# Mutating a minibinder against Nocardia chorismate mutase

An aspartate stands out at this site on Nocardia chorismate mutase, a negative charge beside a helical surface rich in alanine, valine and isoleucine.

Target sequence: MKALAVAAVSSIMLLSGQAGQAAAAPPTDSLDQLVGLLAARIGTADTVAEIKWAAAQQDSSQPVIDDPAREATIYDAMTQLGAQHGLPETWVRQVFAGQIDASKLVQRGLVTVWESGVAHAPTPTTDLAGIRPVIDRLNTSIIDEMSDRRAELTGPGCAARVTASVVAVGARQPDDLHQAALIQAAVPLCD

The starting minibinder, 91 residues long: MSDEILEEAVKIFKNKLDKLFDEFWEKNKDKSSKEKFKKMIEYLDEQLDDLIDTVYKFAEKNGLDEEDEAFLMLVLRFFILYFIARFFLKQ

Folding the sequences together gives this model.
Amino acid sequence: MKALAVAAVSSIMLLSGQAGQAAAAPPTDSLDQLVGLLAARIGTADTVAEIKWAAAQQDSSQPVIDDPAREATIYDAMTQLGAQHGLPETWVRQVFAGQIDASKLVQRGLVTVWESGVAHAPTPTTDLAGIRPVIDRLNTSIIDEMSDRRAELTGPGCAARVTASVVAVGARQPDDLHQAALIQAAVPLCD
Amino acid sequence: MSDEILEEAVKIFKNKLDKLFDEFWEKNKDKSSKEKFKKMIEYLDEQLDDLIDTVYKFAEKNGLDEEDEAFLMLVLRFFILYFIARFFLKQ
Repeated sequence: MKALAVAAVSSIMLLSGQAGQAAAAPPTDSLDQLVGLLAARIGTADTVAEIKWAAAQQDSSQPVIDDPAREATIYDAMTQLGAQHGLPETWVRQVFAGQIDASKLVQRGLVTVWESGVAHAPTPTTDLAGIRPVIDRLNTSIIDEMSDRRAELTGPGCAARVTASVVAVGARQPDDLHQAALIQAAVPLCD
Repeated sequence: MSDEILEEAVKIFKNKLDKLFDEFWEKNKDKSSKEKFKKMIEYLDEQLDDLIDTVYKFAEKNGLDEEDEAFLMLVLRFFILYFIARFFLKQ
């Protein structure tokens, strides 16, 4: 991931030299809060990867990133909660497929870096039982924000608003891997 | 820049990168992960001038100033990252 991102992007002089300038307060109708929740959920992927890596190191196995049973539980819970807010099931599933893919992307990228020895995995600060309630709360907040921003997400201009929010929130992400995950999570936001 | 112009740019860049990804993947899907990775970097490097030119042509067509053009270069960078994300997700 790191070497690839450098090789692919280093030829582009992207003028992000404005990094560190405070962004203007977002408009009240912006998608910055929703995209910020996506970024927060992506941040939990670091902890999940650390937990899975530590477990795999103890028994000399490979970290298991895919968890279809957990994923199915998330889809079922979120489509039920979305239905309580009047959100279409297919749209909710589409959004959470992006969330799950973004989390897996971060986990795979971190495992790759740790396997290569380029960096060492931090010791996890909790276990899956500790992090999953945090993820579940973020999932609920994402549904609530989708409901609050439904007009912006289903109307014209959604792609422009998502893009502007991804740029604003993405500027605060720690690295290219987390930026890529944020984009992956945000692409399916428009209904 | 208006939301309408930005939305048009986003559609153009996404369609272009999706088409490039499908071409790349079809040519390379049967290669090893290491070989696919190397080929992905080579492919993106080969396409870079055309991708940058797409931004310049779009900015010229729509009369965008230097600030808006720079913003679209940043948007293009995000679609390149999206391409790379799709590679790792399909592995």

That aspartate is the target's Asp176. The binder met the site mainly through its first and third helices. All structures and mutation effects here were inferred by computation, not measured. Each step mutated the parent, meaning the best design up to that point.

## 1. D3E

The binder's Asp3, in helix 1, rested against target Ala160. With D3E, the binder was predicted to hold the target more firmly, and this became the parent.

Glu3 formed a salt bridge with target Arg161, probably because its extra methylene brought the charge within reach. Nearby, binder Glu7 switched its hydrogen bond from the target backbone at Gly157 to that at Ala160.

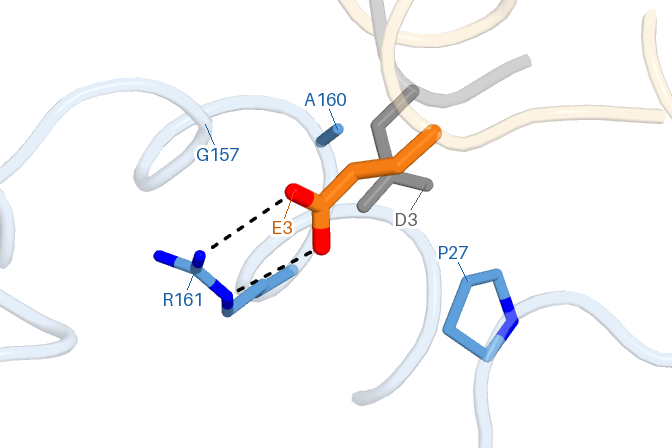
D3E near target Ala160 and Arg161, with the old side chain gray, the new one orange and target residues blue. In every panel, a dashed line is a polar contact in that particular model; the description keeps to bonds found in a majority of the models.

## 2. I52K

Ile52, in binder helix 2, only grazed target Leu15. The I52K variant matched the parent in predicted affinity and was not kept.

Lys52 lay more closely against Leu15, while binder Phe71 lost contact with target Pro26. Lysine's hydrocarbon stem can plausibly stand in for isoleucine at such a marginal contact.

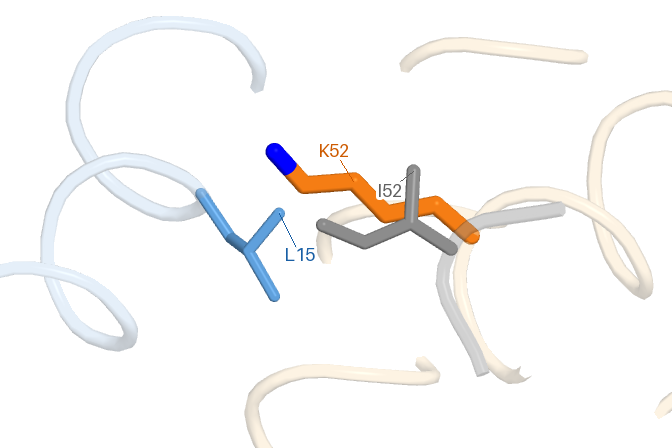
I52K beside target Leu15.

## 3. R86L

Arg86, in binder helix 3, made glancing contact with target Gln184. The predicted effect of R86L on binding was unfavorable.

Leu86 touched Gln184 just as lightly. Among small rearrangements elsewhere, binder Ile80 lost target Ile12 and binder Tyr82 lost Gln184. The cost may have been indirect, since the contacts at position 86 do not explain it.

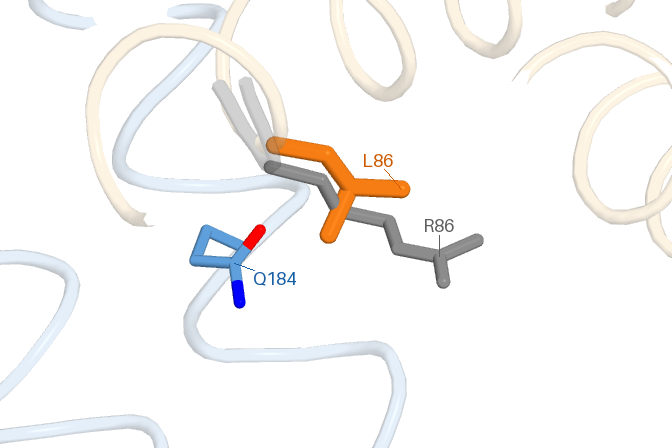
R86L beside target Gln184.

## 4. R77M

The next mutation was R77M, in helix 3. Binder Arg77 made a salt bridge with target Asp176, hydrogen-bonded to Gln179 and lay against Met13 and Ser16. Relative to the parent, predicted affinity was lowered.

Met77 touched target Ile12 instead. Methionine is long but uncharged, and its hydrophobic contact apparently could not replace the polar bonds.

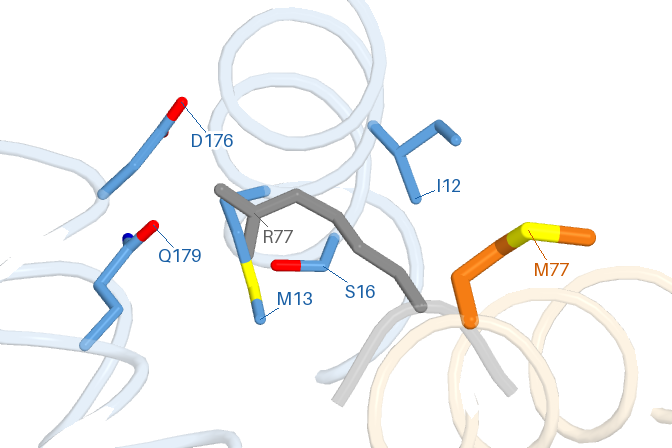
R77M with target Ile12, Met13, Asp176 and Gln179.

## 5. E67L

Glu67, in binder helix 3, sat against target Ala24. With E67L, the modelled binder held the target far less firmly.

Leu67 touched target Ala22 instead, a change too small to explain the loss. A glutamate near the start of a helix can stabilize it, so the cause may lie within the binder.

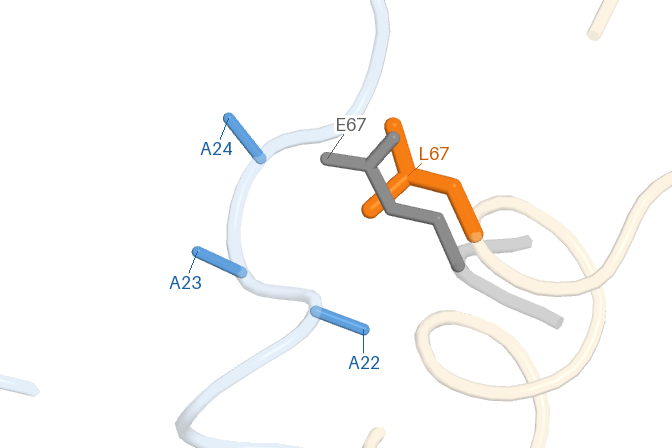
E67L near target Ala22, Ala23 and Ala24.

## 6. M73T

Met73, in binder helix 3, had no consistent partner on the target. Predicted affinity for the M73T variant was about level with the parent's, and the parent stayed.

Thr73 picked up a contact with target Leu15. As in step 2, added contact with that leucine seemed to count for little.

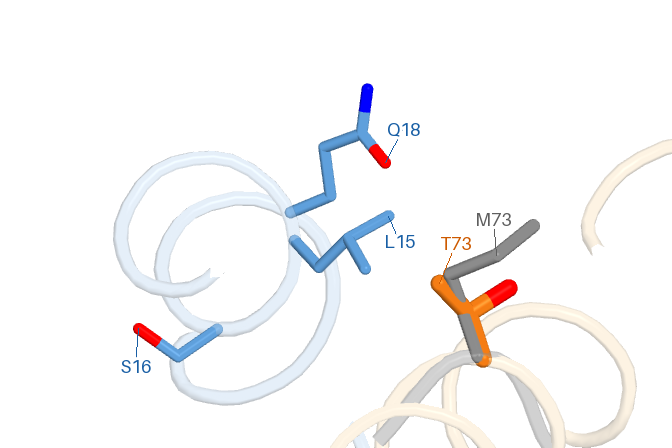
M73T near target Leu15, Ser16 and Gln18.

## 7. F71H

Phe71, in binder helix 3, nestled against target Ala23, Pro26 and Val167. F71H had a strongly unfavorable effect on predicted binding.

His71 only brushed Val167, and binder Glu7 shifted from target Ala159 and Ala160 toward Gly157. The smaller, more polar ring probably covered this nonpolar patch poorly.

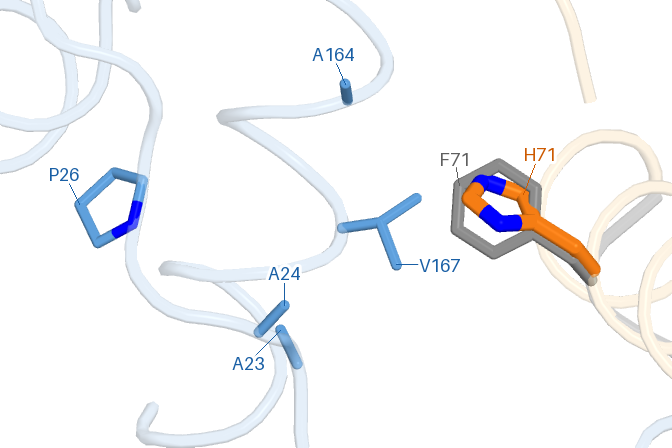
F71H with target Ala23, Pro26 and Val167.

## 8. F71A

F71A replaced the same binder ring, which touched target Ala23, Pro26 and Val167, with a methyl group. Computed affinity fell far below the parent's.

Ala71 made no lasting contact with the target. Nonpolar character alone was evidently insufficient without the reach of a larger side chain.

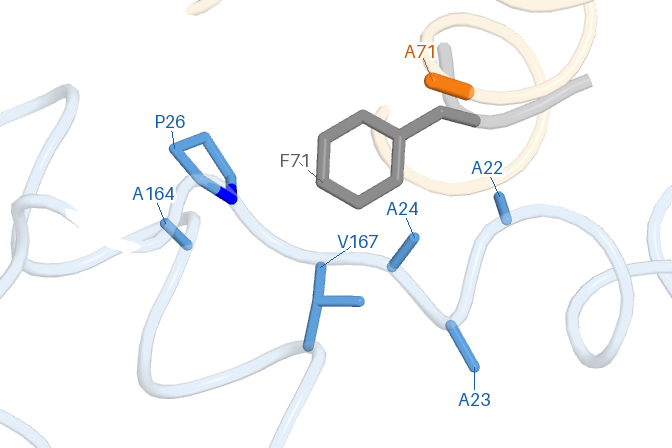
F71A with target Ala23, Pro26 and Val167.

## 9. F71T

F71T put a small, branched alcohol in place of the binder's ring, again opposite target Ala23, Pro26 and Val167. The binder was predicted to grip the target much more weakly.

Thr71 also found no stable partner, most likely because it was too short to span the gap.

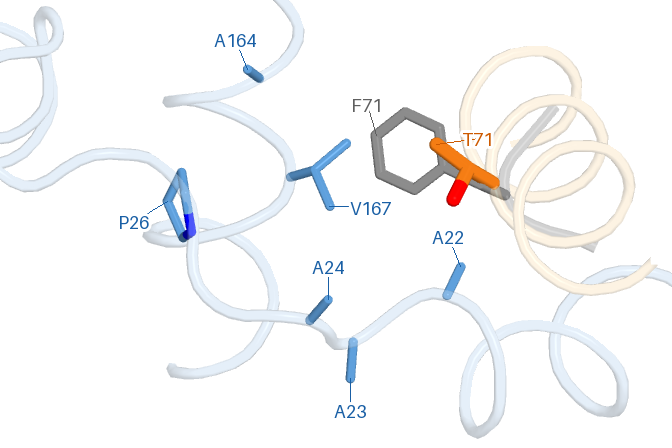
F71T with target Ala23, Pro26 and Val167.

## 10. F71Y

F71Y added a hydroxyl to the binder ring that lay against target Ala23, Pro26 and Val167. This variant's predicted affinity increased, and it became the parent.

Tyr71 kept Val167 but gave up Ala23 and Pro26, and binder Arg77 lost target Ser16. Together, the substitutions here suggest that a six-membered aromatic ring against Val167 was what mattered. The contacts do not show why tyrosine surpassed phenylalanine.

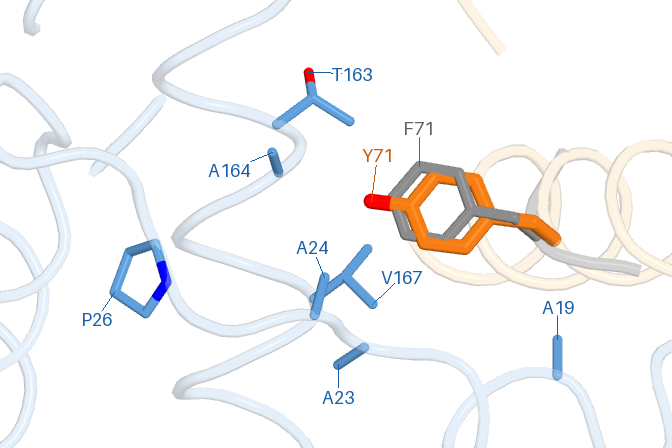
F71Y with target Ala23, Pro26, Thr163 and Val167.

## 11. E3H

The binder's Glu3 lay along target Arg161 and formed a salt bridge with it. E3H was computed to be unfavorable for binding.

His3 touched Ala160 and Arg161 without the bridge, and binder Leu74 lost target Val167. Like the original aspartate, histidine made contact but no ion pair, suggesting that the position needs both reach and negative charge.

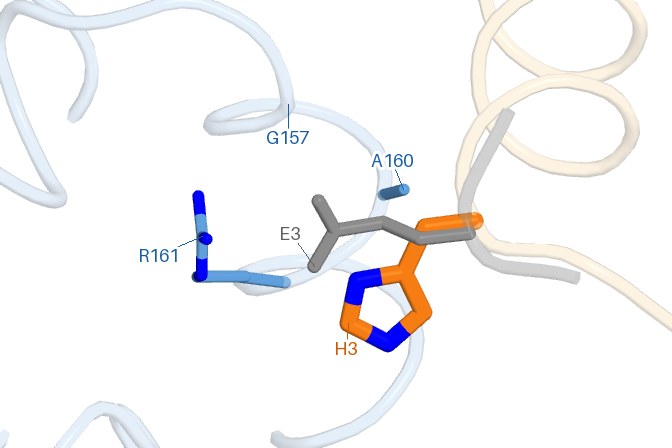
E3H with target Gly157, Ala160 and Arg161.

## 12. L81H

L81H changed a leucine in binder helix 3 that rested on target Ala180. Predicted affinity dropped sharply relative to the parent.

His81 touched more of the target, reaching Met13, Asp176, Ala180 and Ile183. Burying a polar ring among mostly nonpolar neighbors, with no hydrogen bond in return, probably cost more than the contacts gave.

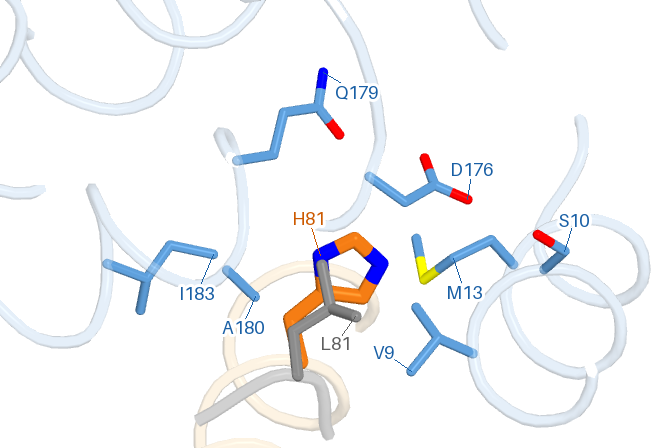
L81H among target Met13, Asp176, Ala180 and Ile183.

## 13. E7V

Glu7, in binder helix 1, touched target Gly157, Ala159 and Ala160 and hydrogen-bonded to the backbone of both alanines. With E7V, the predicted hold on the target was far looser.

Val7 still touched Gly157 and Ala160 but could form no side-chain hydrogen bonds. These alanines sit at the start of a target helix, where exposed backbone amides welcome a carboxylate, so the glutamate probably served as a cap.

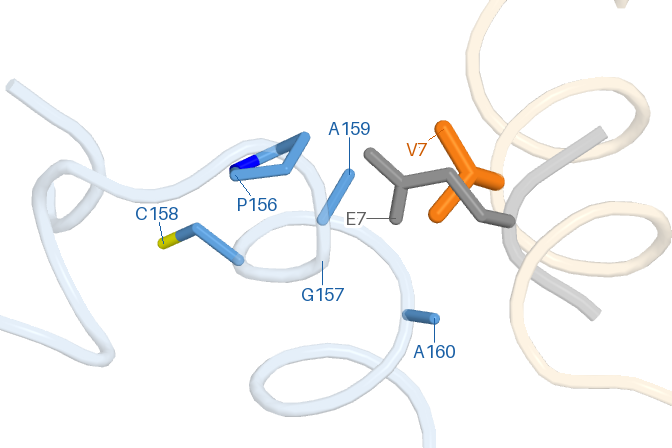
E7V with target Gly157, Ala159 and Ala160.

## 14. R77N

Binder Arg77 still touched target Met13 and bonded to Asp176 and Gln179. The R77N variant showed decreased predicted affinity.

Asn77 retained only Met13, and the binder shifted on the target. Neither methionine's length nor asparagine's polarity sufficed here, which points to a need for a long, positively charged side chain.

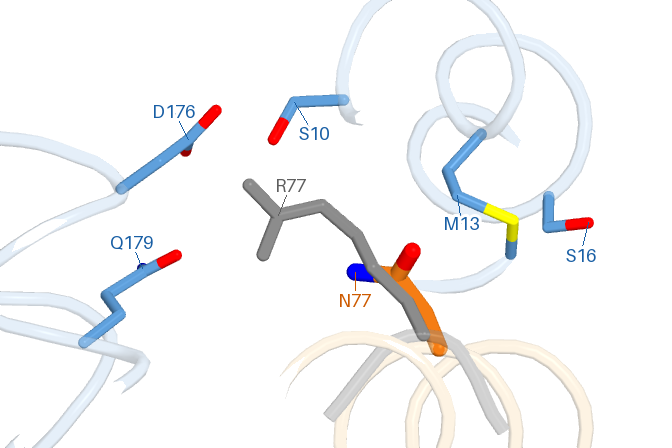
R77N with target Met13, Asp176 and Gln179.

## 15. F88V

Phe88, near the end of binder helix 3, only skimmed target Ala5, Leu105 and Arg108. The predicted effect of F88V on binding was favorable, and the mutation was kept.

The binder moved, and Val88 settled against Leu105 and Arg108. The backbones of binder Val88 and Leu89 hydrogen-bonded to Arg108. Binder Ala85 gained Leu105 and Leu81 gained Gln179, while Phe37 lost target Ala5. The smaller side chain may have let the helix end seat closer.

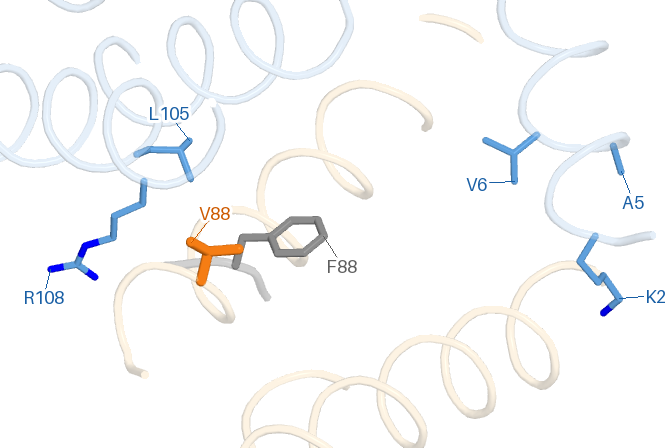
F88V with target Ala5, Leu105 and Arg108.

## The final design and what the target wants

The best design carried D3E, F71Y and F88V. It was predicted to bind far better than the start, with a confidently modelled interface.

Final sequence: MSEEILEEAVKIFKNKLDKLFDEFWEKNKDKSSKEKFKKMIEYLDEQLDDLIDTVYKFAEKNGLDEEDEAYLMLVLRFFILYFIARFVLKQ

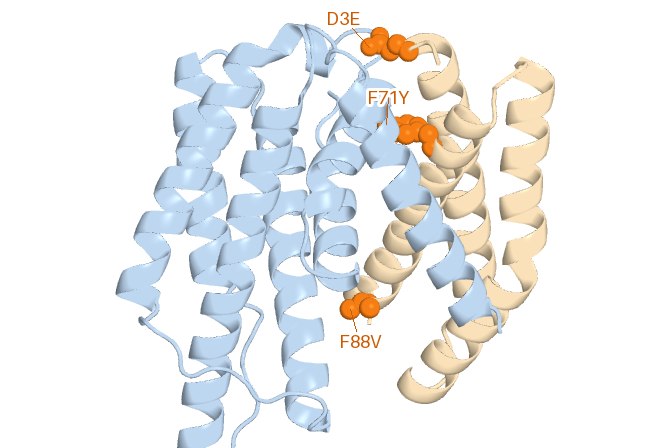
The whole final complex, with the target pale blue, the binder pale orange and the side chains that differ from the start as orange spheres.

The predictions favor a hydrophobic face on binder helix 3. They call for tyrosine, or less favorably phenylalanine, at position 71 against target Val167, leucine at 81 against Ala180, and a compact valine at 88 beside Leu105 and Arg108. Binder Leu74, Phe78, Tyr82 and Leu89 completed this face in the model but were not varied.

Around that face, the predictions favor long charged side chains on the binder: Arg77 for target Asp176 and Gln179, Glu7 for the backbone of Ala159 and Ala160, and Glu3 for Arg161, despite the like charge of target Asp29 nearby.

They argue against removing those charges, shrinking position 71, or placing histidine at 71 or 81. Binder Glu67 and Arg86 also appear worth keeping over leucine, for unclear reasons, while extra contact with target Leu15 from positions 52 or 73 brought no predicted gain.